Designing a minibinder against an archaeal VapC toxin

The target is a type II toxin-antitoxin system VapC family toxin from a Candidatus Woesearchaeota archaeon.

Target sequence: MVMIYIVDTHAWIEYFQAGKKAPLLKKLFDSQADKFVTMECSLAELRGYALRNNADFNSLYNIVISNSLIFPVLRDQWINAAKIKHDIRKIKPKFGLMDAILVAKQRELKCKIISGDYDFKNLKDILYLGD

Starting binder sequence: NKKEDEKTVVEFLSAYARETKKAGMTPEDLNQLRRFLSEFTGDSYEGYTVEEDEEILEKLFKELQ

This is the structural model for those sequences.
Amino acid sequence: MVMIYIVDTHAWIEYFQAGKKAPLLKKLFDSQADKFVTMECSLAELRGYALRNNADFNSLYNIVISNSLIFPVLRDQWINAAKIKHDIRKIKPKFGLMDAILVAKQRELKCKIISGDYDFKNLKDILYLGD
Amino acid sequence: NKKEDEKTVVEFLSAYARETKKAGMTPEDLNQLRRFLSEFTGDSYEGYTVEEDEEILEKLFKELQ
């Protein structure tokens, strides 16, 4: 069965740093059965990570494009994400706009989000990397 | 089921092509589409335009009906 996953910034950083869950991510990417999405807004966050850690963004970017398709964020998806953020903050008060964009796309593709960010814990259709 | 899996991939790549065109498809976006399409079909799409890739996806979708 082919699964589609949206990979968030936290999950990419876990993979790049060879963290505890990186072997799981590598196994998923290597399966070739599943498909992976990176939203373009996550690239800005990954660039911020690279700058803070004196890392080579081009190397990180190459990892992202080798393993996923980078989808744009359309105007109506930004606007819809504002509503999604508002609704989720009723139970996750620090839920961000970038996170809400991923949820907007998740609903459009009817897929899962891979994340270790606590703000995604216990939300619907999350492959949670925490714990 | 193999046919459902193939339909999922075709719909995924079709969504990618459509949305990147809407946002302003870059040469890198088109290369990504060609690569994923090639991985799915086993064929080469070097030099294809996005319109040609969409035609391939449309044919594949019809075959899966």

All structures and effects on binding described here are computed predictions, not measurements.

The first design is D5F/E19I, both in the binder's first helix. D5 lies against target M1 and V2 and hydrogen bonds to the V2 backbone, while E19 rests on target F71, P72 and L74 and forms a salt bridge with K105. The pair ranks far worse than the start, and no reliable bound structure emerges. Neither replacement can make those polar interactions, a plausible cause of the drop.

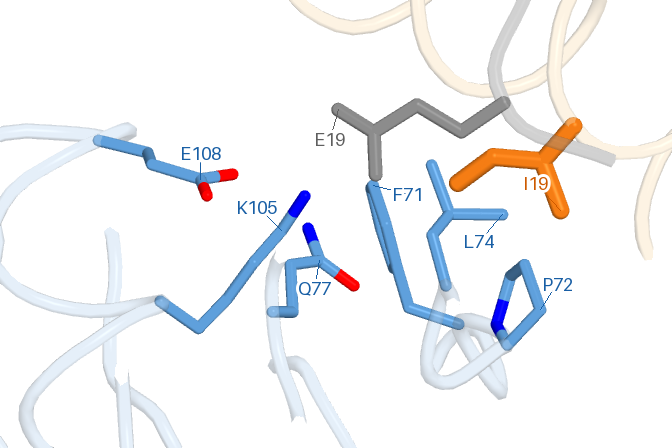
E19I laid onto the starting pose near target F71, P72, L74 and K105, with the old side chain gray, the new one orange and target residues blue. Throughout, dashed lines are the polar contacts of just the one model drawn; only those that persist from model to model count as bonds in the text.

Next comes F12L/Q32N/F36H. Binder F12 sits among target I4, K35, V37, L69 and F71. In the second helix, Q32 hydrogen bonds to the target I65 backbone and F36 leans on L69. The modelled interaction gets weaker. L12 trades target V37 for L109, H36 touches K35 and L69, and N32 meets I65 without the hydrogen bond. Asparagine may be too short here, though any of the three could contribute.

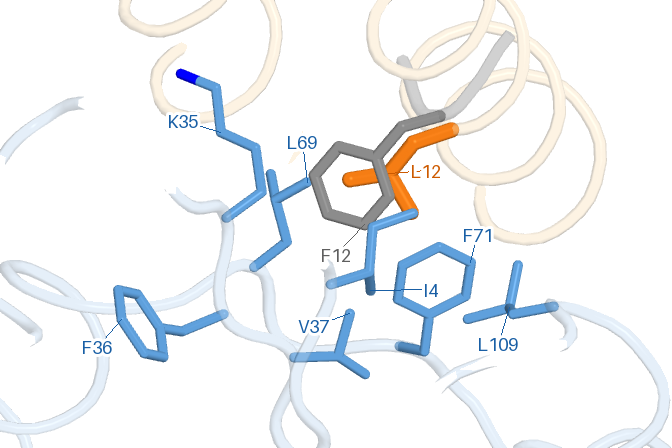
F12L among target I4, K35, V37, L69, F71 and L109.

Y16H/E19D changes the first-helix tyrosine lying on target L69 and F71 and shortens the acid paired with K105. This ranks far worse than the start. Yet both new residues keep the old contacts, and H16 and binder Q32 each gain a hydrogen bond to the target I70 backbone. The contacts do not explain the loss.

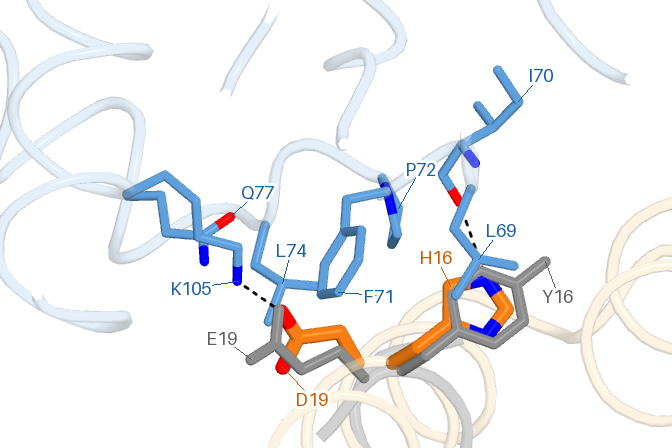
Y16H/E19D beside target L69, I70, F71 and K105.

Y16H/E19D/D53I repeats those mutations on the start and also replaces a third-helix aspartate that has no lasting contact with the target. It ranks better and becomes the working design. The new bonds to target I70 appear again, binder A15 now touches F71, and I53 stays out of the interface. Since D53I alone separates this design from the previous one, it makes the difference in this background. The effect is presumably indirect, perhaps through a steadier helical bundle.

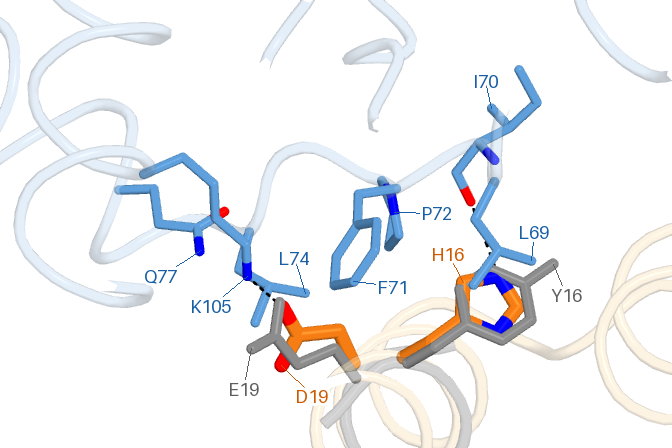
Y16H/E19D in the design carrying D53I, beside target L69, I70, F71 and K105.

D5M/F12L/E28V alters the aspartate bonded to target V2, the phenylalanine in the hydrophobic patch around I4 and L69, and a second-helix glutamate that hydrogen bonds to Y61. The ranking is about the same, so the working design stays. M5 touches target M1 and V2 without the bond, L12 again swaps V37 for L109, and V28 only grazes Y61 and I65. Both lost hydrogen bonds seem dispensable, unless leucine is compensating for them.

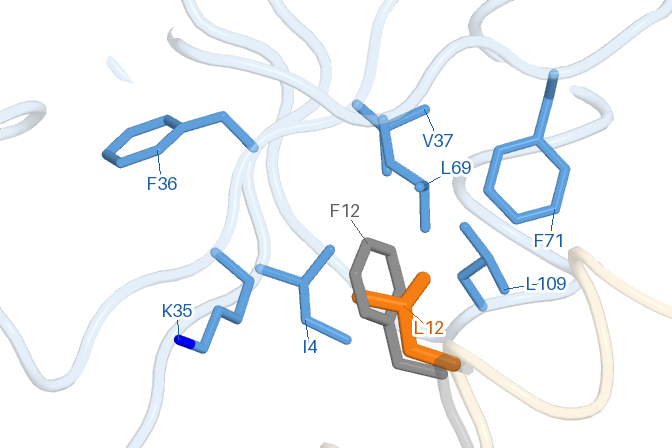
F12L with target I4, K35, V37, L69, F71 and L109 around it.

In T8S/V9D/Q32I, the original T8 touches target I4, and V9 touches V2 and K35. Q32 by now lies on target L69 and hydrogen bonds to the backbone of I65, S68 and I70. The modelled interaction becomes much weaker. S8 hardly reaches target V2, D9 makes a salt bridge with K35, and I32 merely rests on I65. Exposed backbone needs a polar partner, so losing the glutamine's amide is a likely cost, possibly alongside poorer packing at 8 and 9.

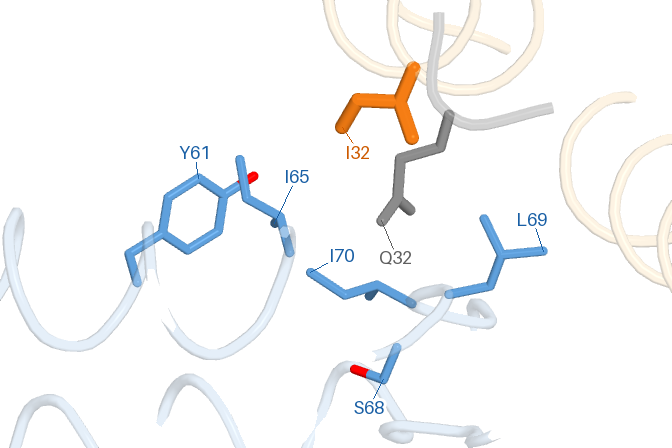
Q32I near target I65, S68, L69 and I70.

D5Y/F12M revisits the aspartate at target M1 and V2 and the phenylalanine in the hydrophobic patch. The ranking barely moves, and neither mutation is kept. Y5 contacts only target V2, while M12 reaches all five of the phenylalanine's partners. A flexible hydrophobic side chain can apparently stand in for the ring.

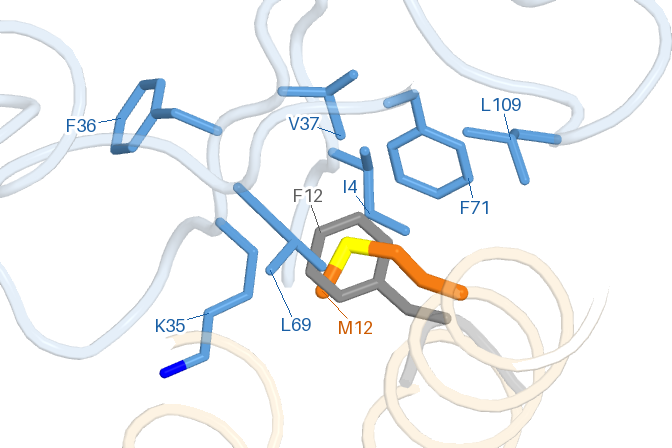
F12M among target I4, K35, V37, L69 and F71.

A15R/Q32M replaces the first-helix alanine against target F71 and the glutamine bonded to the target backbone. This one ranks worse than the working design. R15 leaves F71 for a salt bridge with target E108, and M32 lies on I65 and L69 with no hydrogen bonds. Methionine has roughly glutamine's reach without its amide, which suggests that filling the space is not enough, although the arginine may share the blame.

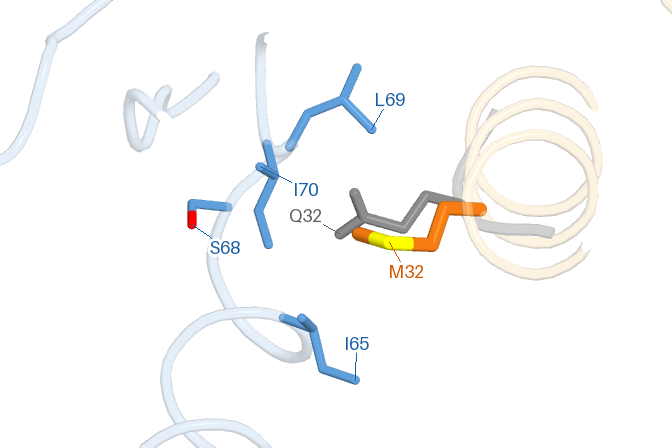
Q32M beside target I65, S68, L69 and I70.

T20Y/E28R puts larger residues in place of the threonine on target P72 and the glutamate bonded to Y61. The result is a far weaker modelled interaction. Y20 spreads over target I70, F71 and P72 and bonds to the I70 backbone, but binder A15 and D19 both lose F71. R28 touches target Y61 without a hydrogen bond. The bulky tyrosine may be prying its own helix away, or the charge reversal may be unwelcome.

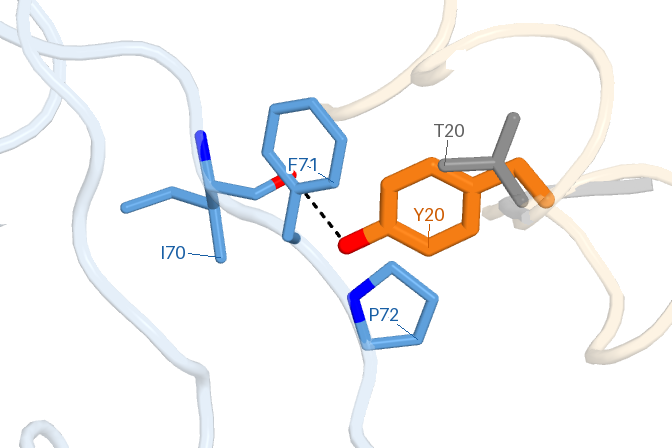
T20Y against target I70, F71 and P72.

D5E/F12S/F36V changes the contact with target M1 and V2, the ring in the hydrophobic patch, and the second-helix ring on S68 and L69. It ranks far below the working design. E5 keeps only target M1, S12 just brushes I4, F71 and L109, and V36 touches K35 instead of its old partners. Binder T8 and D19 also lose packing. Shrinking both rings probably leaves the nonpolar centre of the interface underfilled.

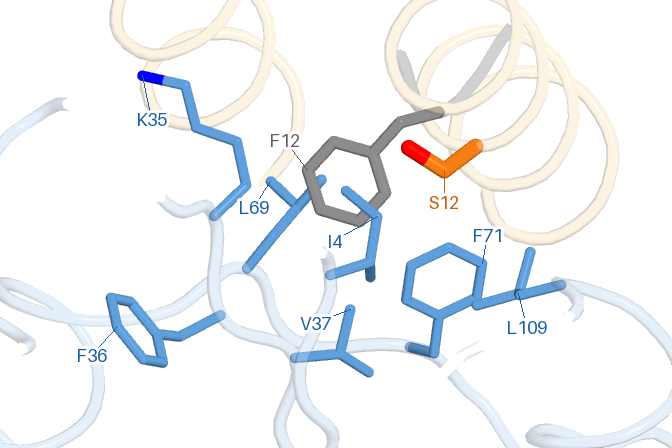
F12S near target I4, L69, F71 and L109.

With D19H/R35T, the residues replaced are the acid paired with target K105 and a second-helix arginine bonded to the backbone of I65 and S66. The modelled interaction weakens sharply. H19 hydrogen bonds to target K105 and E108 but gives up the salt bridge and L74, while T35 makes no consistent contact. A largely neutral histidine is likely a poorer partner for lysine, and threonine seems too short to reach the backbone.

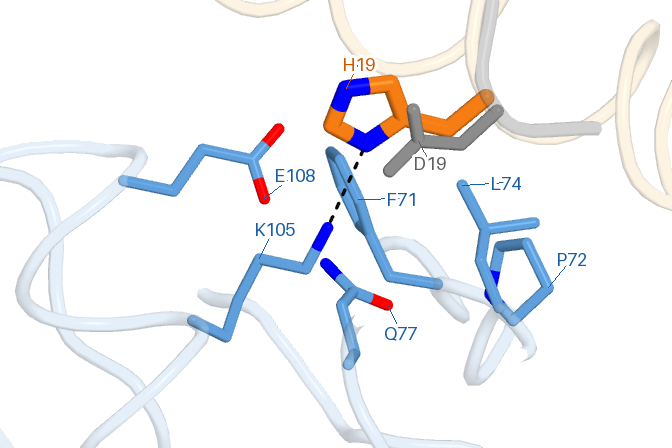
D19H beside target F71, P72, L74, K105 and E108.

T8E/V9D/Q32F places acids at the residues touching target I4, V2 and K35, and a ring at the backbone-binding glutamine. It ranks far worse, with no dependable binding pose to inspect. Charges against a mostly nonpolar surface and the missing amide are both reasonable suspects.

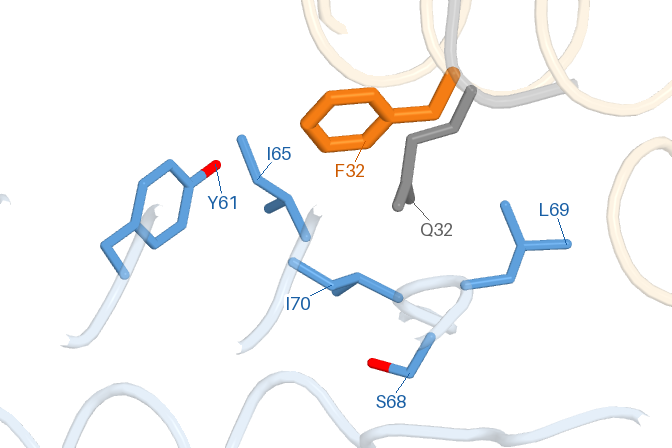
Q32F near target I65, S68, L69 and I70.

F12L/F36Y changes the phenylalanine in the hydrophobic patch and the one on target S68 and L69. The modelled interaction gets stronger, and this becomes the working design. L12 exchanges target V37 for L109, while Y36 stays on L69 and hydrogen bonds to its backbone. Binder E28 and Q32 gain packing on target I65, though V9 loses its contacts. Tyrosine offers a ring for the leucine and a hydroxyl for the backbone, an appealing explanation, but neither mutation is tested alone.

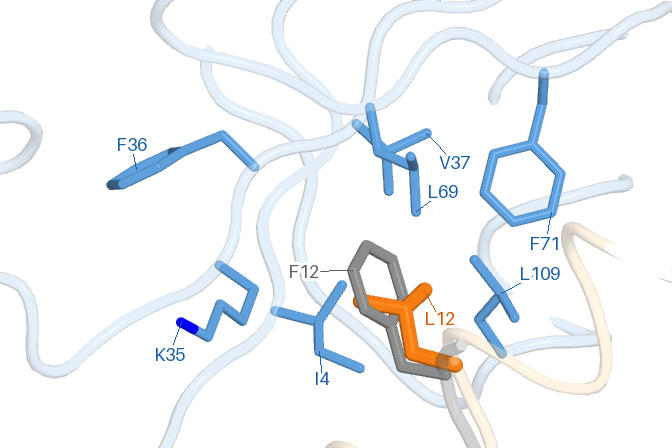
F12L in the design carrying F36Y, among target I4, K35, L69, F71 and L109.

Q32N/R35F alters two second-helix residues that both hydrogen bond to the target I65 backbone, with Q32 also bonding to S68 and I70. The design ranks worse. N32 keeps the S68 and I70 bonds, F35 scarcely meets target S66, and binder Y36 moves its bond from L69 to S66. Neither replacement bonds to I65, which may loosen the helix.

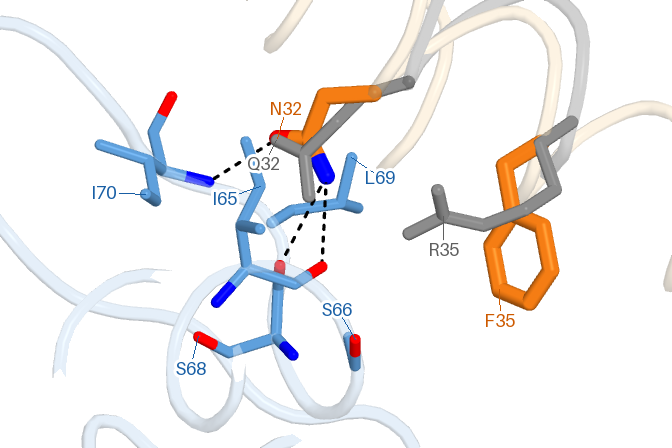
Q32N/R35F along target I65, S66, S68, L69 and I70.

Q32N/Q65A shortens the same glutamine and replaces the binder's last residue, which has no persistent target contact. Here too the modelled interaction is weaker. N32 again bonds to target S68 and I70 but misses the I65 backbone, and A65 stays clear of the target. The shorter reach is the likelier cause, although D53I shows that distant mutations can matter.

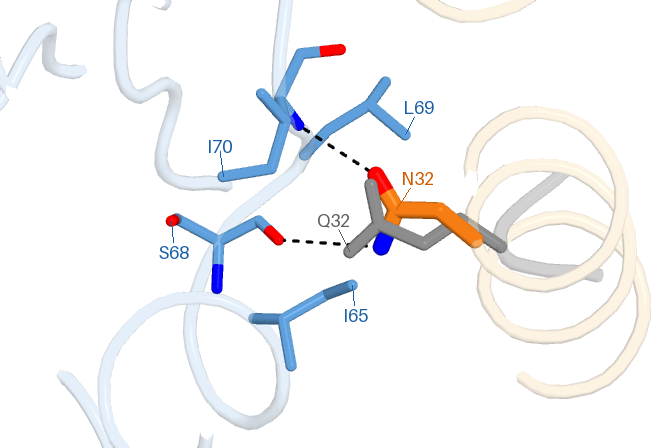
Q32N beside target I65, S68, L69 and I70.

D19M/E28L substitutes hydrophobic residues for the acid paired with target K105 and the one on Y61 and I65. The ranking falls a long way. M19 retains only target P72 and L74, L28 retains only packing on Y61, and binder R18 loses its salt bridge to E108. Since E28V is tolerated in an earlier combination, the missing charge at 19 is the stronger suspect.

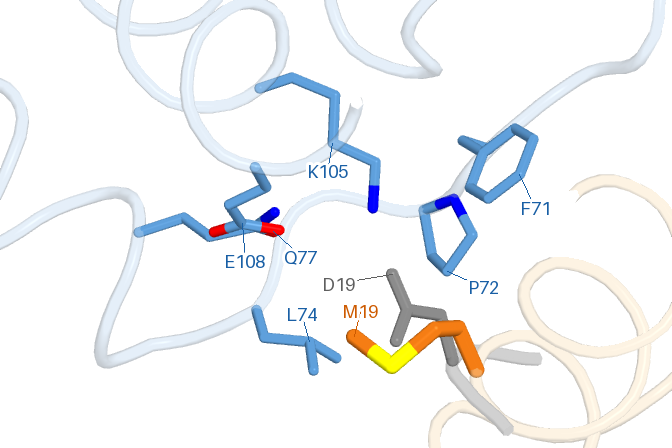
D19M near target F71, P72, L74 and K105.

The best design overall carries F12L/Y16H/E19D/F36Y/D53I. It ranks better than the start, and its interface is predicted with confidence.

Final binder sequence: NKKEDEKTVVELLSAHARDTKKAGMTPEDLNQLRRYLSEFTGDSYEGYTVEEIEEILEKLFKELQ

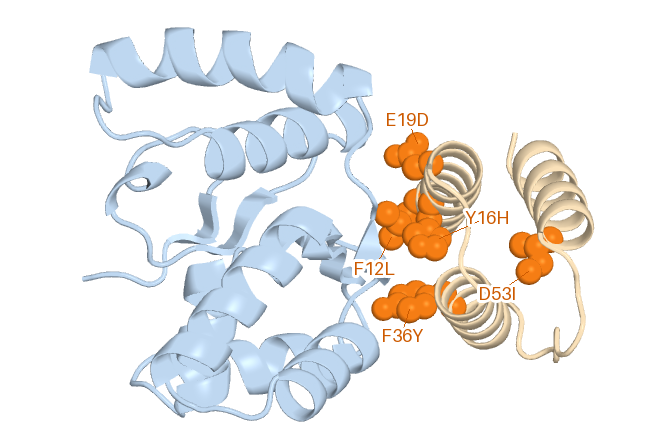
The final complex, with the target pale blue, the binder pale orange and the side chains that differ from the start as orange spheres.

For this target, the predictions favor a sizeable hydrophobic residue at binder position 12, whether leucine, methionine or phenylalanine, covering target I4, L69 and F71. They favor an acid at 19 facing target K105, since every design without one ranks far worse. Along target I65 to I70, they favor side chains that pack and also bond to backbone: glutamine at 32, where every replacement comes in a lower-ranking design, with arginine at 35 and tyrosine at 36. Histidine at 16 does the same job, but together with D19 it helps only when isoleucine is present at 53, away from the interface.

Positions 5 and 28 look more forgiving in some combinations. With the caution that mutations are tested in groups, the predictions argue against small residues at 12 and 36, acids at 8 and 9, bulky residues at 15 and 20, and giving up the second helix's backbone hydrogen bonds for hydrophobic contact alone.